The target is the ABM domain-containing protein from Multifurca ochricompacta.

Target sequence: MADKTFEIAFWSASEEYYKDPSTAAAAFNYAVTRKGVSTLFHGTQAEETKLGLFVERVGCAVAWDSHQDYQKFVLNDHGEHTKLRELLAPTRGGTSVEKVHGTFTTDPYPALQAPVTEFAFVKVKSEADVEKVETALNNVVALAGDPTSPLLAAATGSLIDQPTTLLLAVGWSSIEAHKEAIKGGTALDSIHRLVTLQVYHFYLNQVKREGEGTADNRSAL

Starting minibinder sequence: EKRKRYYISFVFKTPEEEEEFEKALKELDEYFAKELGENEGTDELLKELVKRFPGAKHTIRPVK

All structures here were modelled, and each edit's effect on binding was computed rather than measured.

The first mutant put leucine in place of the binder's Gly41 and was predicted to diminish binding sharply. This glycine, in the second helix, had only grazed the target's Leu51. No reliable complex emerged, perhaps because the site had no room for a bulky side chain.

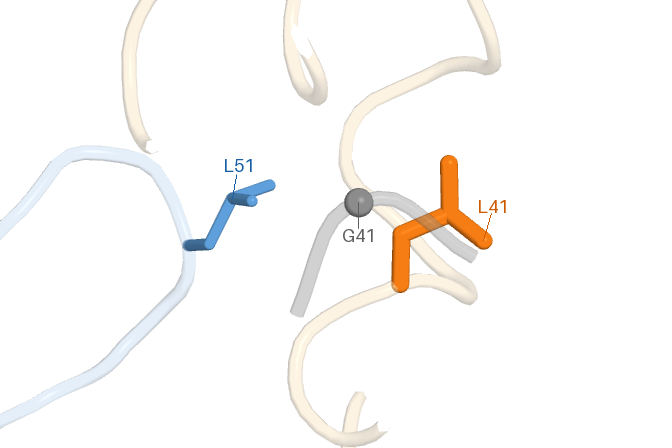
Leucine in place of Gly41 near the target's Leu51, with the old residue gray, the new one orange and the target's residues blue. Dashes in these pictures mark polar contacts in a single prediction; the text goes by what most predictions agree on, which may be fewer bonds.

Lysine in place of Ile8, with isoleucine in place of Leu46, was also predicted to diminish binding greatly. Both original side chains had rested on the target's Leu53, and Ile8, in the binder's first strand, also touched the target's Val55. The mutant found no dependable pose, plausibly because a charge suited this hydrophobic patch poorly.

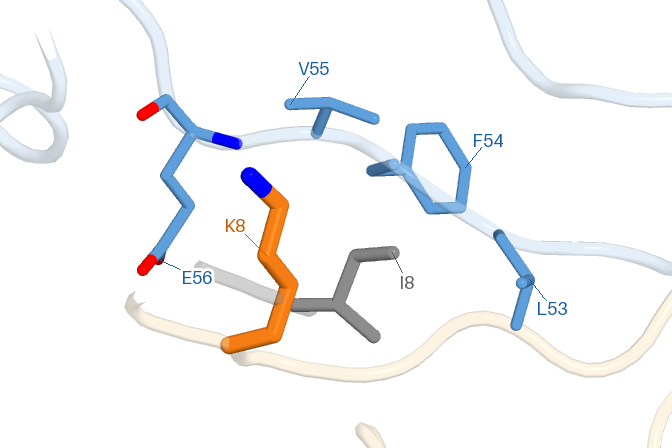
Lysine in place of Ile8, overlaid on the earlier pose beside target residues Leu53, Phe54, Val55 and Glu56.

Glycine in place of Tyr7 and aspartate in place of Glu22 were together predicted to boost binding, making this mutant the running best. Glycine gave up the ring's packing against the target's Tyr18, Phe54 and Glu56. Asp22, in the first helix, kept the salt bridge to the target's Arg57 but lay near the like-charged target residue Glu98. These contacts did not explain the gain.

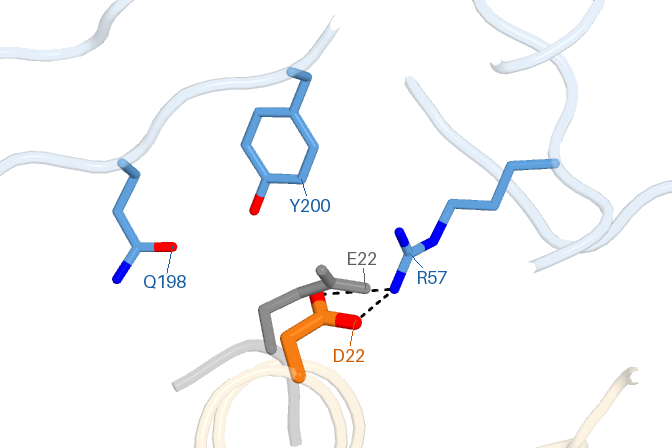
Aspartate in place of Glu22, with the target's Arg57, Gln198 and Tyr200.

A mutant with glutamate in place of Tyr6, leucine in place of Glu18 and lysine in place of Arg61 was predicted to diminish binding severely. Tyr6 had covered the target's Leu53, while Glu18 had formed a salt bridge with the target's Arg57, and Arg61 with its Glu15 and Glu56. With no credible pose, the damage could not be traced to one edit.

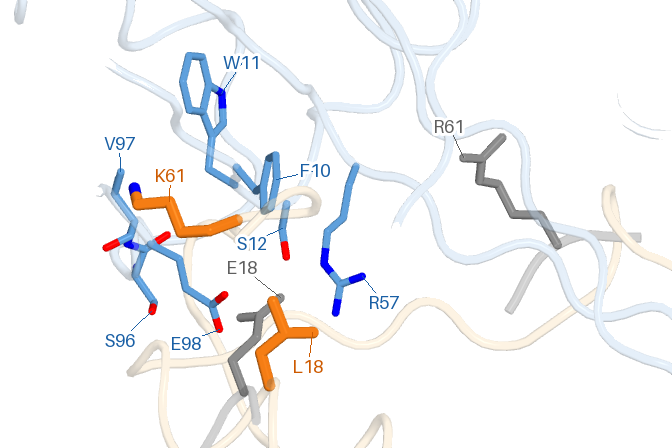
Lysine in place of Arg61 and leucine in place of Glu18, overlaid on the earlier pose with target residues including Ser12, Arg57 and Glu98.

Arginine in place of Glu19 was predicted to boost binding and joined the running best. The glutamate, on the first helix, had barely reached the target's Glu98 and Gln198. Arginine formed a salt bridge with the former and lay against the latter, and the binder's Asp22 no longer sat close to Glu98. Offering a positive charge to this acidic spot probably accounted for the gain.

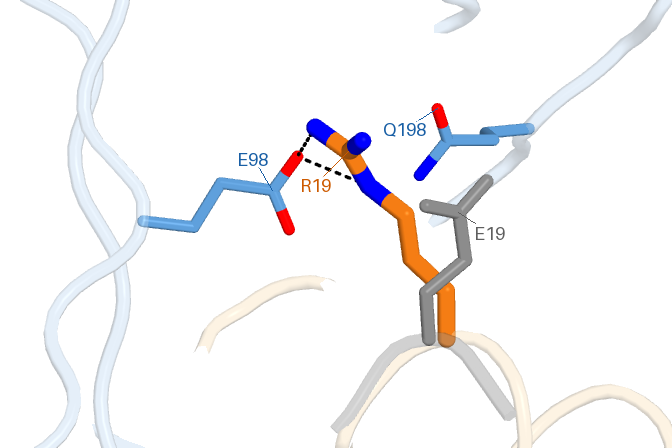
Arginine in place of Glu19, with the target's Glu98 and Gln198.

With arginine in place of Ser9 and asparagine in place of Val11, predicted binding stayed about level, and neither edit was kept. Arg9 added a salt bridge to the target's Glu56, and Asn11 a hydrogen bond to the target backbone at Gly93. These bonds may merely have repaid the cost of shedding water.

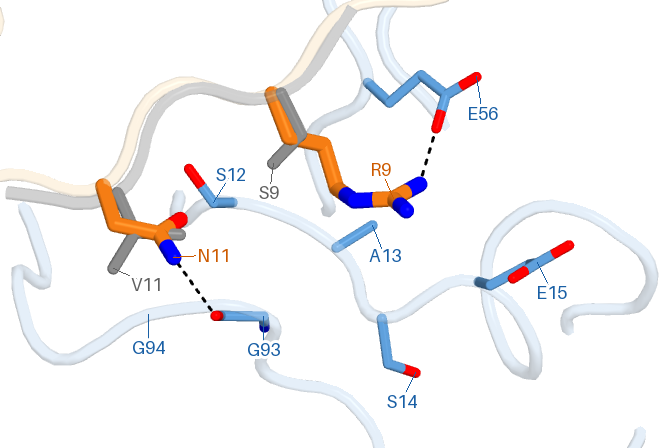
Arginine in place of Ser9 and asparagine in place of Val11, with target residues including Glu15, Glu56, Gly93 and Gly94.

Tyrosine in place of Phe10, paired with serine in place of Asp22, was predicted to diminish binding substantially. Tyr10 made a backbone hydrogen bond to the target's Ser12, but neutral Ser22 could not keep the salt bridge to the target's Arg57. The binder's Arg19 also lost its bridge to the target's Glu98, so weaker charge pairing was a likely cause.

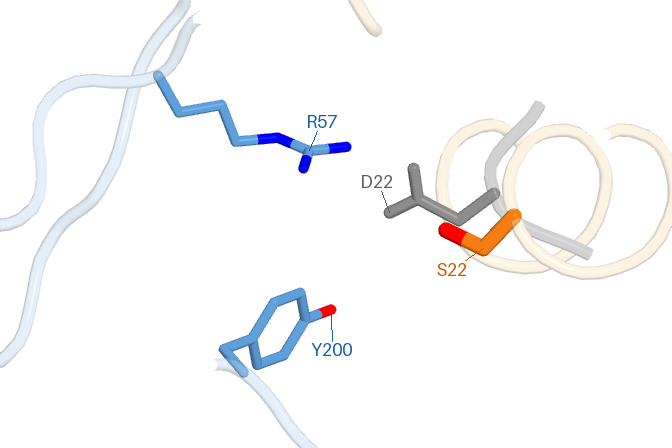
Serine in place of Asp22, with the target's Arg57 and Tyr200.

Valine in place of Pro15 was predicted to leave binding essentially unchanged and was not retained. In the first helix, proline had skimmed the target's Ser96 and Val97, whereas valine leaned on its Glu98. A small nonpolar group presumably had little to offer that acid.

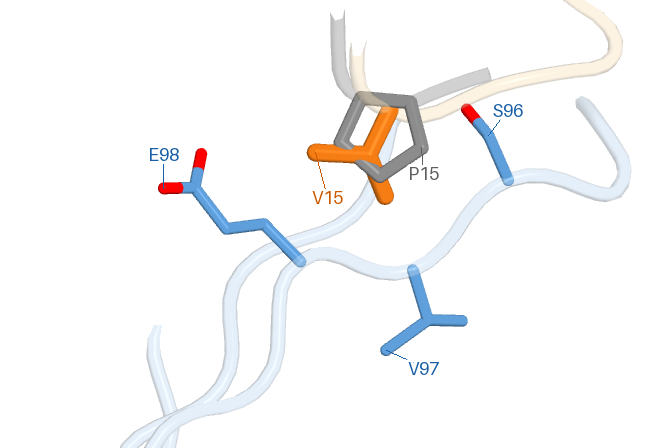
Valine in place of Pro15, with the target's Ser96, Val97 and Glu98.

Histidine in place of Gly7, lysine in place of Ile8 and phenylalanine in place of Asp22 were predicted to diminish binding drastically. No trustworthy pose resulted. The mutant again brought a charge to the target's Leu53 and Val55 and removed an acidic partner of its Arg57, either of which could have been costly.

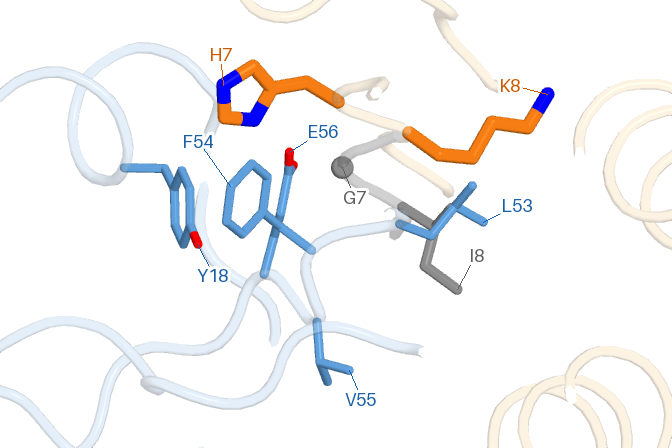
Lysine in place of Ile8 and histidine in place of Gly7, with the target's Tyr18 and Leu53 through Glu56.

Combining isoleucine in place of Phe10 with asparagine in place of Arg61 was predicted to diminish binding markedly. Ile10 made a backbone hydrogen bond to the target's Ser12. In the second strand, Asn61 traded salt bridges with the target's Glu15 and Glu56 for a hydrogen bond to Glu56, probably a poorer match for two acids. The binder's Tyr6 also slipped off the target's Leu53.

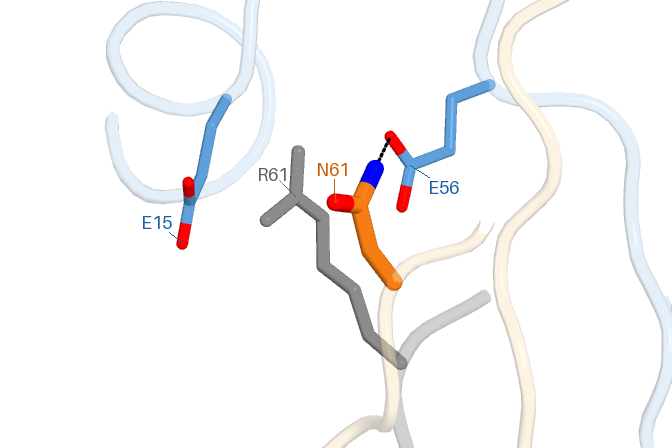
Asparagine in place of Arg61, with the target's Glu15 and Glu56.

Serine in place of Lys4, leucine in place of Gly7 and isoleucine in place of Leu46 were jointly predicted to diminish binding. Position 4 remained peripheral, Ile46 still met the target's Leu53, and Leu7 gained packing on the target's Tyr18, Phe54 and Glu56. The contacts offered no clear reason for the decline.

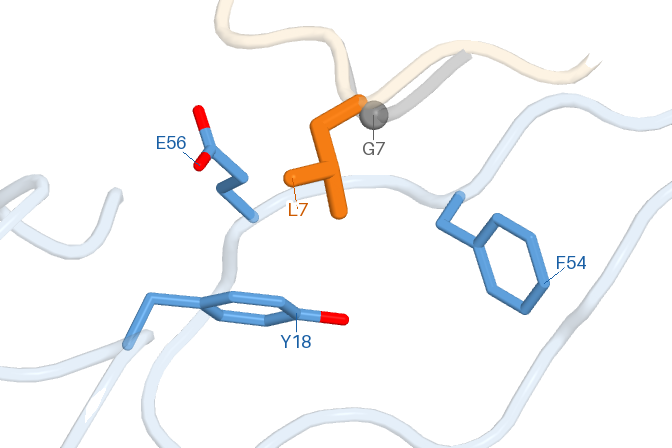
Leucine in place of Gly7, with the target's Tyr18, Phe54 and Glu56.

Tyrosine in place of Phe12 and valine in place of Leu25 were predicted to diminish binding considerably. Tyr12 gained a hydrogen bond to the target's Arg57, while position 25 moved from the target's Thr49 to its Val55. The binder's Tyr6 left the target's Leu53, and the binder's Glu18 neared the target's Glu98, suggesting an unfavorable shift in fit.

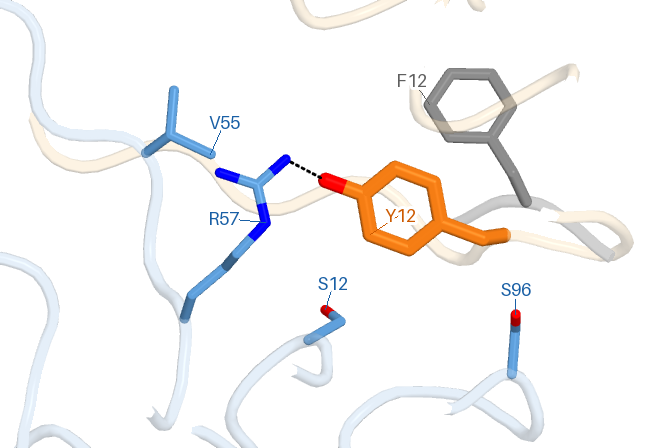
Tyrosine in place of Phe12, with the target's Ser12, Val55, Arg57 and Ser96.

Proline in place of Arg5, methionine in place of Leu46 and phenylalanine in place of Val63 were predicted to diminish binding steeply. Met46 stayed on the target's Leu53, and Phe63 settled against its Phe54. However, the binder's Arg5 and Arg3 had both formed salt bridges with the target's Glu48, and both bridges vanished. Proline may have distorted this loop as well as removing a charge.

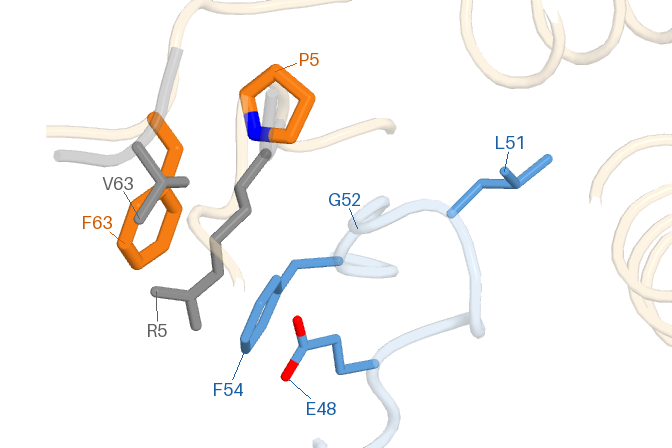
Proline in place of Arg5 and phenylalanine in place of Val63, with the target's Glu48, Leu51, Gly52 and Phe54.

Leucine in place of Arg3, alongside tyrosine in place of Leu45, was predicted to diminish binding greatly. Leu3 lost both the bridge to the target's Glu48 and a hydrogen bond to the target backbone at Lys50. Tyr45 reached the target's Thr49 as well as Leu51 and Leu53, but its bulk may have pushed the binder's Tyr6 off Leu53.

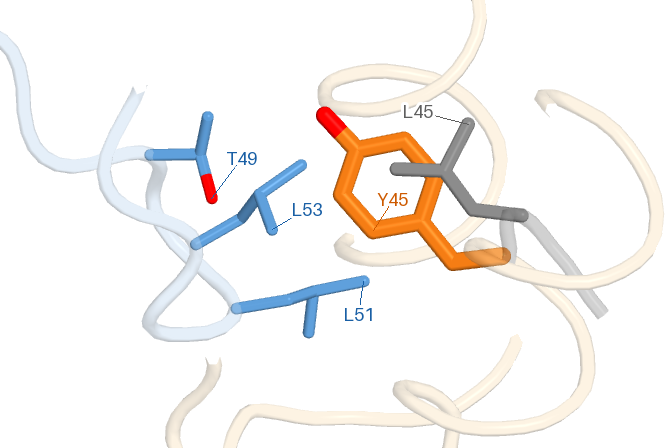
Tyrosine in place of Leu45, with the target's Thr49, Leu51 and Leu53.

Asparagine in place of Asp29 and phenylalanine in place of Leu49 were predicted to diminish binding sharply. Asp29, on the first helix, had hydrogen-bonded to the target's Thr49 and to its backbone at Lys50 and Leu51. Asn29 lost the Lys50 bond, perhaps because an amide accepts backbone hydrogen bonds less well than a carboxylate. Phe49, like the leucine, only brushed the target's Leu53.

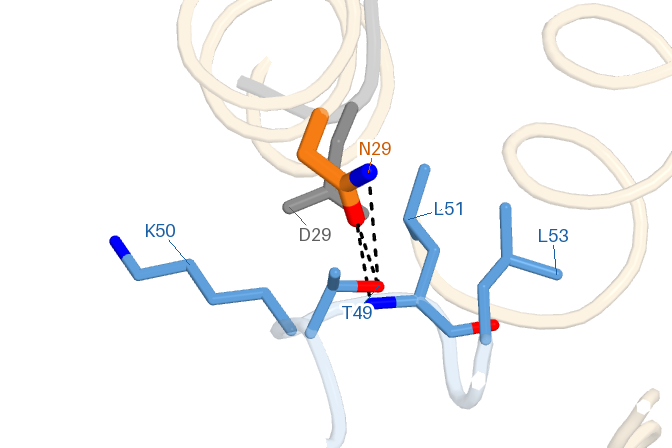
Asparagine in place of Asp29, with the target's Thr49, Lys50, Leu51 and Leu53.

Glutamine in place of Arg3, histidine in place of Gly7 and glutamine in place of Glu18 were predicted to boost binding, and all entered the running best. Gln3 kept the hydrogen bond to the target backbone at Lys50. His7 packed against the target's Tyr18, Phe54 and Glu56, as leucine had, but also hydrogen-bonded to Tyr18. Both glutamines gave up salt bridges, possibly affordable because the binder's Arg5 and Asp22 still paired with the target's Glu48 and Arg57. No edit could be credited alone.

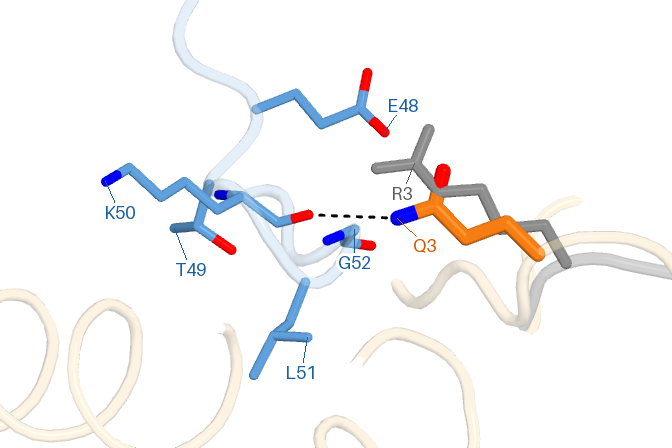
Glutamine in place of Arg3, with the target's Glu48, Thr49, Lys50, Leu51 and Gly52.

That mutant was the best overall, with a confidently modelled interface and far better predicted binding than the start. It carried Gln3, His7, Gln18, Arg19 and Asp22.

Final sequence: EKQKRYHISFVFKTPEEQREFDKALKELDEYFAKELGENEGTDELLKELVKRFPGAKHTIRPVK

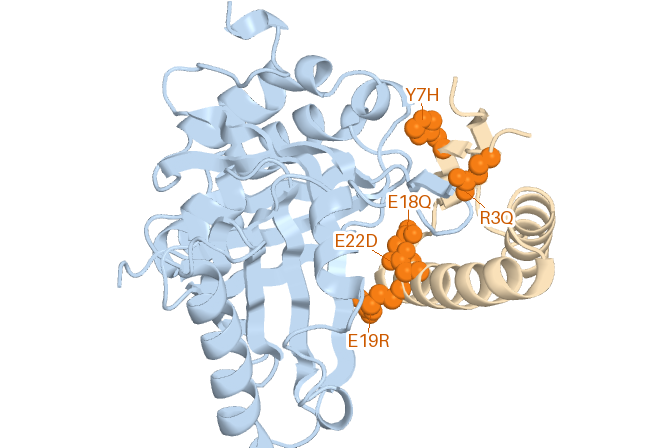
The final complex, with the target pale blue, the binder pale orange and the side chains that differ from the start as orange spheres.

The predictions favored a binder whose Tyr6 and Ile8 paired backbone to backbone with the target's Gly52, Phe54 and Glu56, and whose nonpolar side chains at 6, 8, 45 and 46 covered the target's Leu51, Leu53 and Val55. Around this core, they favored arginines at binder positions 5, 19 and 61, facing the target's Glu48, Glu98 and Glu56, and an acid at 22 facing its Arg57. Aspartate at 29 and a hydrogen-bond donor at 3 appeared to suit the target's loop around Lys50, and histidine at 7 its Tyr18.

They disfavored leucine at binder position 41 and, on evidence from combined edits, charges at 6 or 8, proline at 5, and loss of the charge at 22, 29 or 61. Extra contacts alone did not ensure better predicted binding, particularly when the binder's Tyr6 lost its hold on the target's Leu53.